# Exploring an antibody interface with an XRE family transcriptional regulator

Our target is an XRE family transcriptional regulator from unclassified Caudoviricetes, possibly just one domain of it: MTKKHNIKIELEEMMWKRRIKSVNQLSKMTGLARTTITRILKGEAEQISFETLEKLCDVLQCDVADLIVRRKDEVS

Our starting binder is an antibody Fv: VH: EVQLVESGGGLVKPGGSLKLSCAASGFTSKFNWMSWVRQSPEKRLEWVATIFSGAGITYYPDSVKGRFTISRDNAKNTLYLQMSSLRSDDTAIYYCTRFDIKDPDKEYWGQGTILTVSS VL: DIVVTQSPKFMSTSAGDRVSITCKARQDVNGFLNWYQQKPGQSPKLLIYRASTRQTGVPDRFTGSGSGTDFTLTISSVQSEDVADYFCQQDYTDTLTFGAGTKLELK

In silico complex, binder last:
Amino acid sequence: MTKKHNIKIELEEMMWKRRIKSVNQLSKMTGLARTTITRILKGEAEQISFETLEKLCDVLQCDVADLIVRRKDEVS
Amino acid sequence: EVQLVESGGGLVKPGGSLKLSCAASGFTSKFNWMSWVRQSPEKRLEWVATIFSGAGITYYPDSVKGRFTISRDNAKNTLYLQMSSLRSDDTAIYYCTRFDIKDPDKEYWGQGTILTVSS
Amino acid sequence: DIVVTQSPKFMSTSAGDRVSITCKARQDVNGFLNWYQQKPGQSPKLLIYRASTRQTGVPDRFTGSGSGTDFTLTISSVQSEDVADYFCQQDYTDTLTFGAGTKLELK
């Protein structure tokens, strides 16, 4: 798969920080489909709806900026 | 300033029922996990029920599934454990526990309430 | 259910000593392994969660380590207030399980 951008969704790390152990658990907590969560975790999601972002941020108790990050080169 | 206080324990005959309560005070987080954990007279710890505040998600081990029901009353800020078909091996101290999703490095335990199941 | 097995069951040591308690899970728990301390007459208290993260207020002489199936709680210099029972617990699955406990005493 060819890399197109340096933007990623830090979902796995946020789940870890919140003691959320599985896709199944997060799916039940958010009401999102397991396949939606799995695609995000695998880096296969090219798009994410505002509704999905709202559900994730609400349950994970975080801001959108904690989830969607741009990875910079190691300069600064 | 935060506190968990269990109550409702007592002496019950086998086959009986009892409802435990856990009053939570000083907590402000919307999303949290609350659980009941019991400790036998032999000091063995066993988890017996969990509930998530944001949705009606509950979990139970097979040892109590179908006999115990965890629930909560948000207006009273109170957690419950409804127990039925009690057995002698349900005799234990029952602890209420909580952690808030936003602050998972703080887990709180109450002081426990004693259930004795004996003929 | 993932059985977790603690050793030793009993430990007698001197103040200032370094001690280690081990916990072995029958299956990989992906780092979701917690340690609890229970002093006489008190409820259990979380010390370490996710294998190595200390709960707020826990002294840094308590260190959790390990991964996969093998985990260790180390107390680098035992104090008199550390006399307690210690339990490991996995919360990787929906069915949480505790170890049988380790009793720590001072000589």

The site spans helical target residues W16, K17, R18, Q25, K28, M29, D58, V59 and L60, and loop residues R19, I20, K21 and Q61. Notice how many are basic, with charged tips on long, greasy stems.

Antibody residues are labelled heavy or light and numbered sequentially along each chain. Every structure here is computed, as is every verdict on whether binding rises, falls or holds. We build each variant from the reference, our best design so far.

## 1. Heavy F31→V and I101→R

We begin with heavy F31→V in CDR-H1 and heavy I101→R in CDR-H3, a pair expected to reduce affinity sharply. In the reference, heavy F31 rests against target D58, V59 and Q61, and heavy I101 against target R18, L60 and Q61. The variant cannot be placed reliably, so we can only suspect the lost ring or the new charge beside target R18. We keep the starting design.

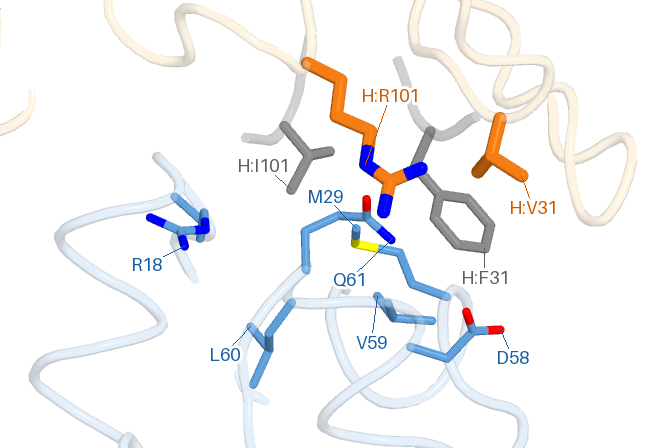
Heavy F31→V and I101→R are overlaid on the reference pose, with old side chains gray, new ones orange, and target residues including R18, V59 and Q61 blue. Here and below, any dashes link polar atoms that lie close in one sampled model; the text follows the consensus of the predictions, so the two can differ.

## 2. Heavy K102→G, light G31→N and F32→L

Combining heavy K102→G in CDR-H3 with light G31→N and F32→L in CDR-L1 is expected to reduce affinity greatly. Beforehand, heavy K102 meets target Q61, light G31 grazes target W16, and light F32 lies against target W16, R19 and K21. Shrinking two contacting side chains may cost packing, but we have no trustworthy complex to check. The reference stands.

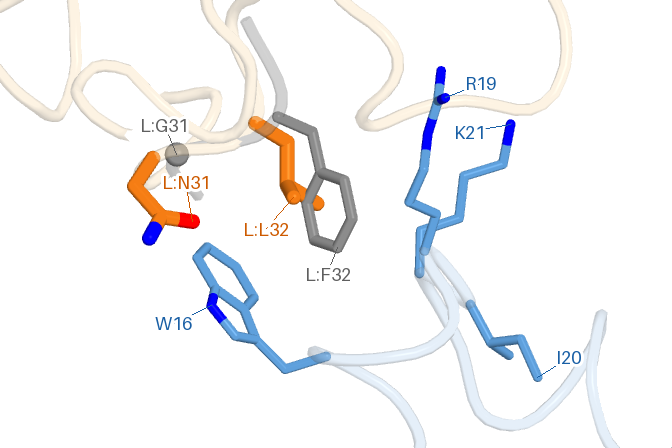
Light F32→L and G31→N are superimposed on the reference pose beside target W16, R19, I20 and K21.

## 3. Heavy F31→Y, F99→Y and I101→V

Now take heavy F31→Y with heavy F99→Y and I101→V in CDR-H3: this variant is expected to enhance affinity. All three positions keep their partners, with heavy Y99 against target R19, while light D94 loses its salt bridge to target K21. These contacts neither explain the gain nor single out a mutation. All three enter the reference.

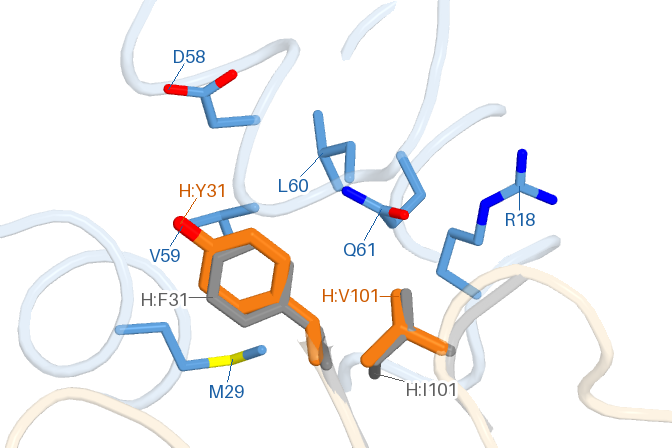
Heavy I101→V and F31→Y appear with target R18, D58, V59, L60 and Q61.

## 4. Light G31→H and D91→P

Light G31→H, paired with light D91→P in CDR-L3, is expected to reduce affinity. The histidine settles against target W16, and light D94 regains its salt bridge. The proline keeps a backbone hydrogen bond to target K21 but cannot replace the aspartate's salt bridge to target R19, which also loses contact with light F32 and R50. The looser hold on target R19 probably outweighs the gains, and we adopt neither mutation.

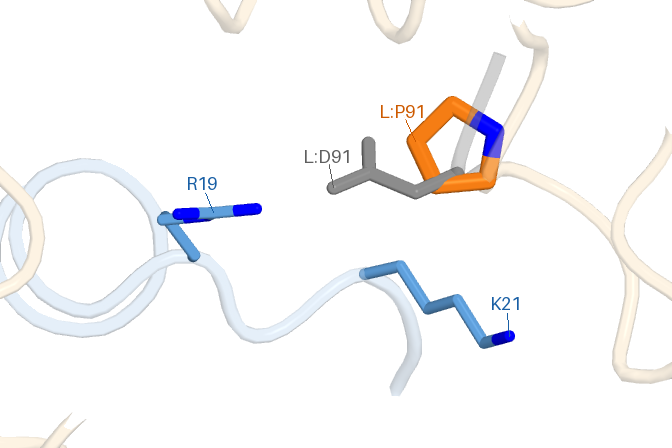
Light D91→P is shown beside target R19 and K21.

## 5. Heavy S29→G, F52→H and P104→E

Here each heavy CDR changes, through S29→G, F52→H and P104→E, and we expect greatly reduced affinity. In the reference, heavy S29 brushes target Q61, heavy F52 covers target M29, and heavy P104 holds target R19 through packing and a backbone hydrogen bond. No dependable binding geometry emerges, so a more polar ring or a looser loop is only a possible cause. We discard the variant.

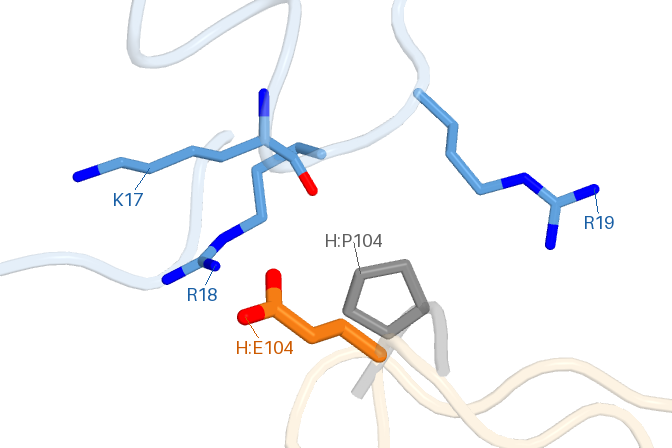
Heavy P104→E is laid over the reference pose near target K17, R18 and R19.

## 6. Heavy Y31→H and K102→W, light R50→V

Heavy Y31→H and K102→W, together with light R50→V in CDR-L2, are expected to reduce affinity severely. Both original heavy residues touch target Q61, while light R50 lies along target W16 and R19 and hydrogen-bonds to that tryptophan's backbone. A valine side chain cannot make that bond, but the variant's placement is too uncertain to assign blame. Nothing carries forward.

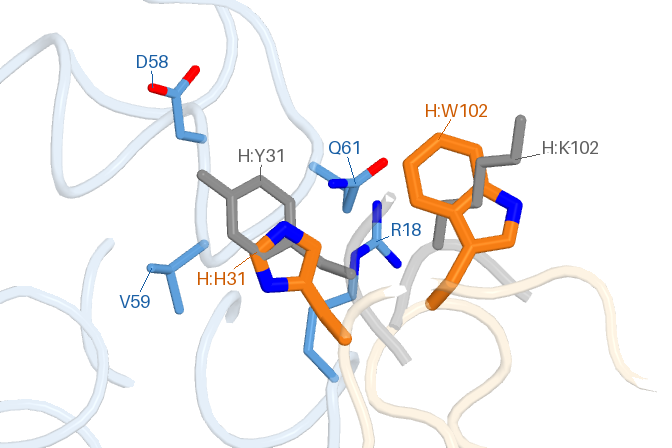
Heavy Y31→H and K102→W are drawn with target R18, D58, V59 and Q61.

## 7. Light D91→E and Y92→K

Two neighbouring CDR-L3 mutations, light D91→E and Y92→K, are expected to enhance affinity. The glutamate preserves both the salt bridge to target R19 and the backbone hydrogen bond to target K21. Light position 92 only skims target K21, before and after. Perhaps the longer acid reaches its partner more comfortably, although this variant cannot separate the two mutations. It becomes our reference.

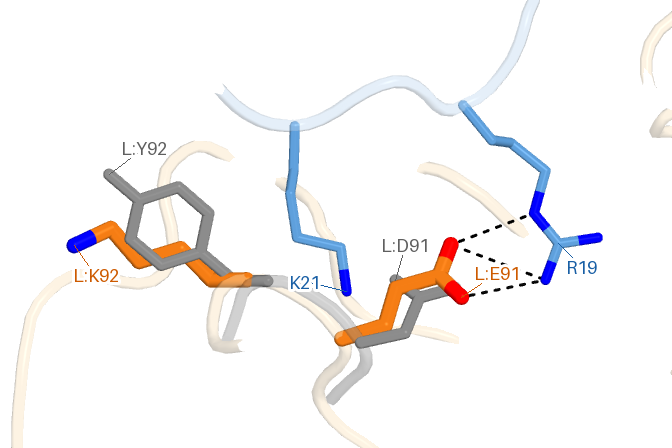
Light D91→E and Y92→K appear alongside target R19 and K21.

## 8. Heavy F52→I, Y59→I and P104→V

With heavy F52→I and Y59→I in CDR-H2, plus heavy P104→V, we expect a large reduction in affinity. Heavy I52 still meets target M29, heavy position 59 loses its faint contact with target Q25 and K28, and heavy V104 keeps target R19 while adding R18. Elsewhere, light E91 gains packing against target K21, but light T93 loses its hydrogen bond there and light F32 leaves target R19. The disturbance seems to spread across chains, and we retain the reference.

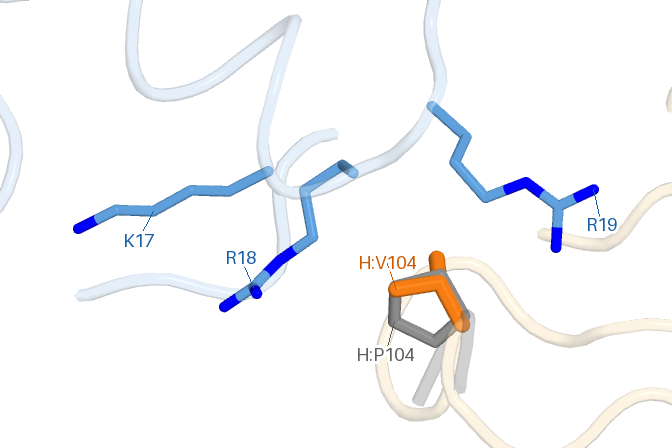
Heavy P104→V is shown with target K17, R18 and R19.

## 9. Heavy T58→I and V101→I, light K92→Y

Heavy T58→I in CDR-H2 joins two reversions, heavy V101→I and light K92→Y, and predicted affinity stays about the same. Heavy position 58 makes no lasting contact, and light position 92 remains peripheral. Heavy I101 adds target Q61 and light D94 pairs with target K21, while heavy Y31 loses target V59. These shifts may be minor or may cancel. The reference is unchanged.

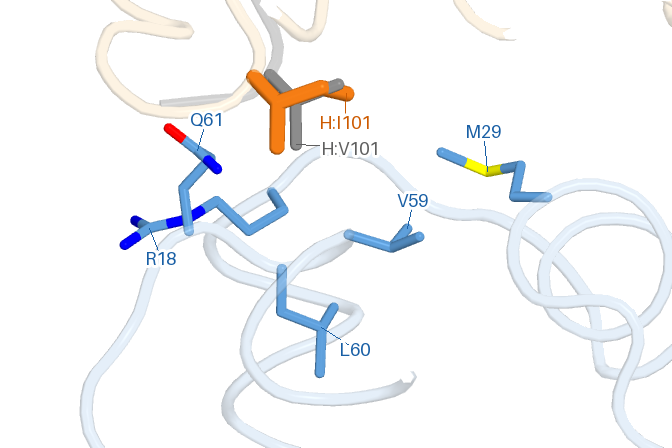
Heavy V101→I appears among target R18, M29, V59, L60 and Q61.

## 10. Heavy Y31→L

On its own, heavy Y31→L is expected to preserve affinity. In the current reference, the tyrosine touches and hydrogen-bonds to target D58. Leucine gives that up but stays against target V59 and Q61, and heavy V101 gains contact with target Q61. Apparently hydrophobic bulk can serve here without a ring or hydroxyl. With no clear gain, we keep tyrosine.

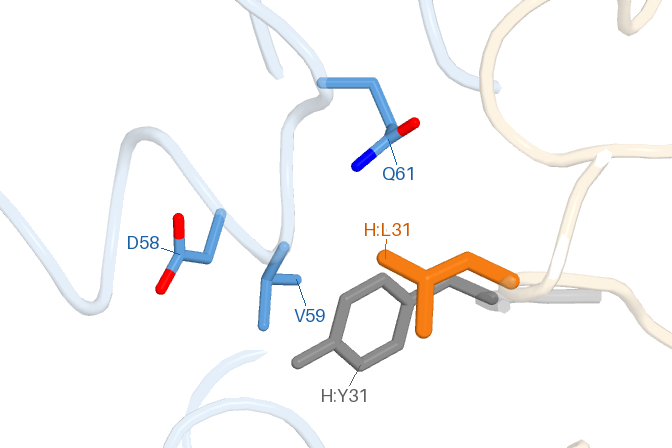
Heavy Y31→L is drawn beside target D58, V59 and Q61.

## 11. Heavy P104→Q

The single mutation heavy P104→Q is expected to reduce affinity. Glutamine still lies against target R19, but exchanges the backbone hydrogen bond to that arginine for a bond to the backbone of target K17. Proline restricts backbone motion and may set CDR-H3 in a suitable shape. That would also fit variant 8, where valine keeps the original bond yet the design suffers. Proline stays.

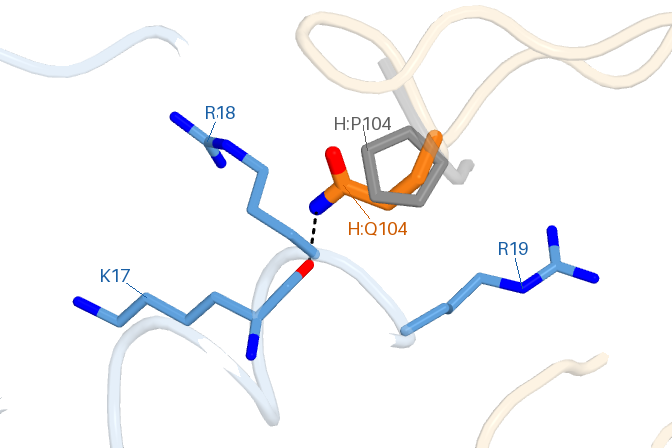
Heavy P104→Q appears next to target K17, R18 and R19.

## 12. Light F32→L

What about light F32→L alone? We expect it to reduce affinity. Phenylalanine spans target W16, R19 and K21, whereas leucine loses the arginine and scarcely reaches the other two. This patch seems to need a broad, flat ring, which may explain part of variant 2. We keep phenylalanine.

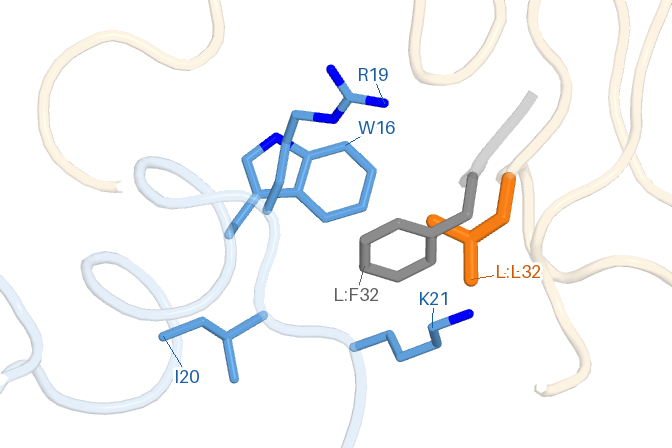
Light F32→L is shown with target W16, R19, I20 and K21.

## 13. Heavy G54→P

In CDR-H2, heavy G54→P is expected to enhance affinity. Neither glycine nor proline contacts the target consistently. Elsewhere, heavy V101 picks up target Q61 and heavy I57 lets go of target M29, which hardly explains the result. Proline may stiffen the loop in a useful conformation. We take it into the reference.

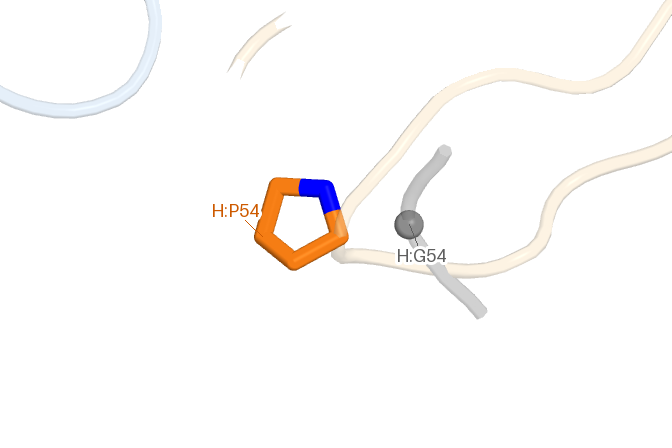
Heavy G54→P is shown with no target residue near enough to draw.

## 14. Heavy Y31→K, light F32→Y

Pairing heavy Y31→K with light F32→Y is expected to reduce affinity steeply. The lysine forms a salt bridge with target D58 but loses target V59. The new tyrosine hydrogen-bonds to the backbone of target I20 but gives up packing against target R19 and I20. The polar bonds apparently fail to repay the lost packing, though we cannot apportion the cost. The reference holds.

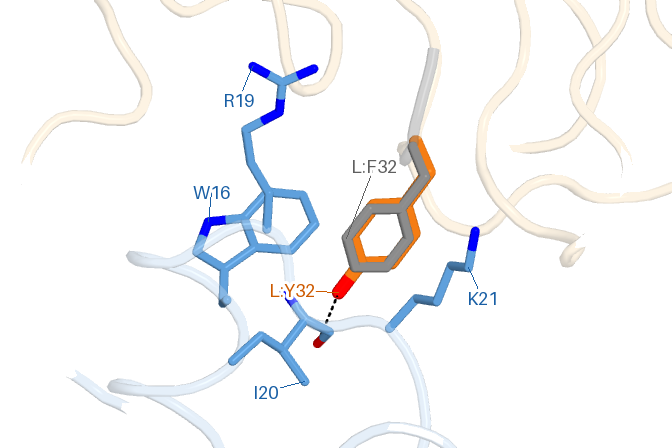
Light F32→Y is drawn among target W16, R19, I20 and K21.

## 15. Heavy I57→V

Trimming a CDR-H2 side chain through heavy I57→V leaves expected affinity essentially unchanged. Both residues rest against target K28, so the extra carbon seems dispensable. We stay with isoleucine.

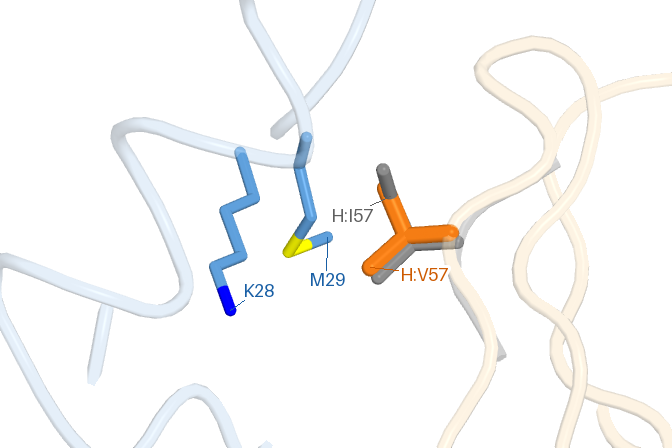
Heavy I57→V appears beside target K28 and M29.

## 16. Heavy F52→Y

Heavy F52→Y is expected to maintain roughly the same affinity. Either ring sits against target M29, a common pairing for methionine, and the hydroxyl adds no evident interaction. Phenylalanine remains in the reference.

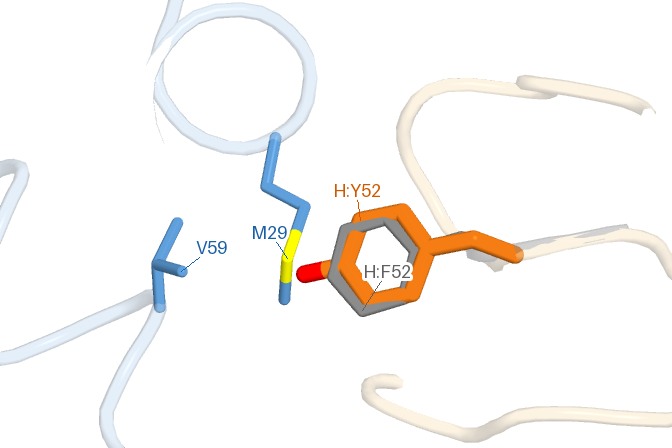
Heavy F52→Y is shown near target M29 and V59.

## 17. Heavy S29→F, light F32→Y and T93→D

Together, heavy S29→F, light F32→Y and light T93→D are expected to reduce affinity greatly. Heavy F29 gains packing against target Q61, and in CDR-L3 the backbone hydrogen bond at light position 93 moves from target K21 to Q25. Light Y32 again trades packing on target R19 and I20 for a hydrogen bond, making it a suspect, though it is never tested alone.

Elsewhere, light E91 gains a salt bridge to target K21 and heavy P104 reaches target R18, but heavy Y31, W33 and V101 lose target Q61, M29 and L60, respectively. We set this variant aside.

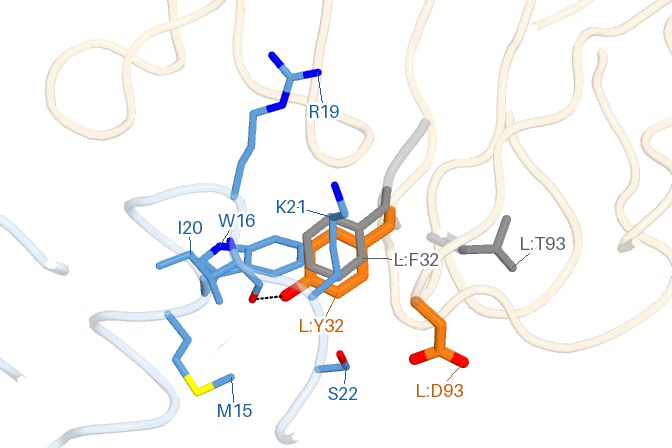
Light F32→Y and T93→D appear with target residues including W16, R19, I20 and K21.

## What this target wants

Our best design is variant 13, which is expected to enhance affinity greatly over the start. It carries heavy F31→Y, G54→P, F99→Y and I101→V, with light D91→E and Y92→K.

Here is its sequence: VH: EVQLVESGGGLVKPGGSLKLSCAASGFTSKYNWMSWVRQSPEKRLEWVATIFSPAGITYYPDSVKGRFTISRDNAKNTLYLQMSSLRSDDTAIYYCTRYDVKDPDKEYWGQGTILTVSS VL: DIVVTQSPKFMSTSAGDRVSITCKARQDVNGFLNWYQQKPGQSPKLLIYRASTRQTGVPDRFTGSGSGTDFTLTISSVQSEDVADYFCQQEKTDTLTFGAGTKLELK

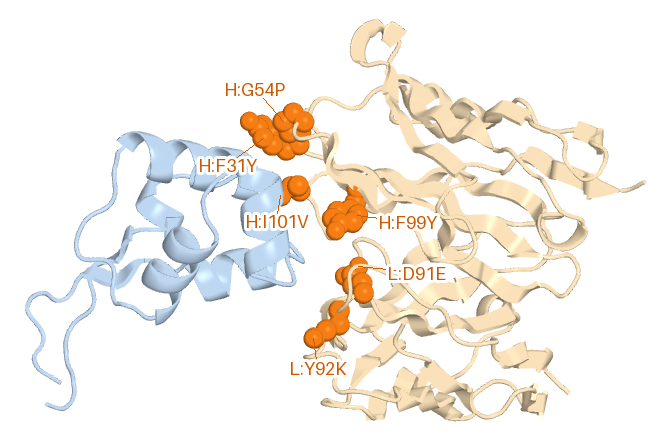
The whole final complex shows the target in pale blue, the binder in pale orange, and side chains that differ from the start as orange spheres.

The predictions favor a binder that surrounds target R19. In the confidently modelled final interface, the acids light E91 and heavy E107 pair with its charge, while heavy Y99 and P104 and light F32, Y49 and R50 enclose it. On either side, light R50 bonds to the backbone of target W16, and the backbones of light E91 and T93 hold target K21.

Beyond that centre, they favor mostly hydrophobic packing: tyrosine or leucine at heavy 31 for target V59 and Q61, and valine or isoleucine at heavy 101 for target R18 and L60 and at heavy 57 for target K28. Target M29 takes aromatic rings, from heavy W33 and phenylalanine or tyrosine at heavy 52. Proline is preferred at heavy 54 and 104, plausibly for loop shape.

They argue against replacing light F32 or heavy P104 and, on the weaker evidence of combined mutations, against removing the acid at light 91 or putting positive charge at heavy 31 or 101. Above all, they favor keeping the contacts around target R19 over trading them for new polar bonds nearby.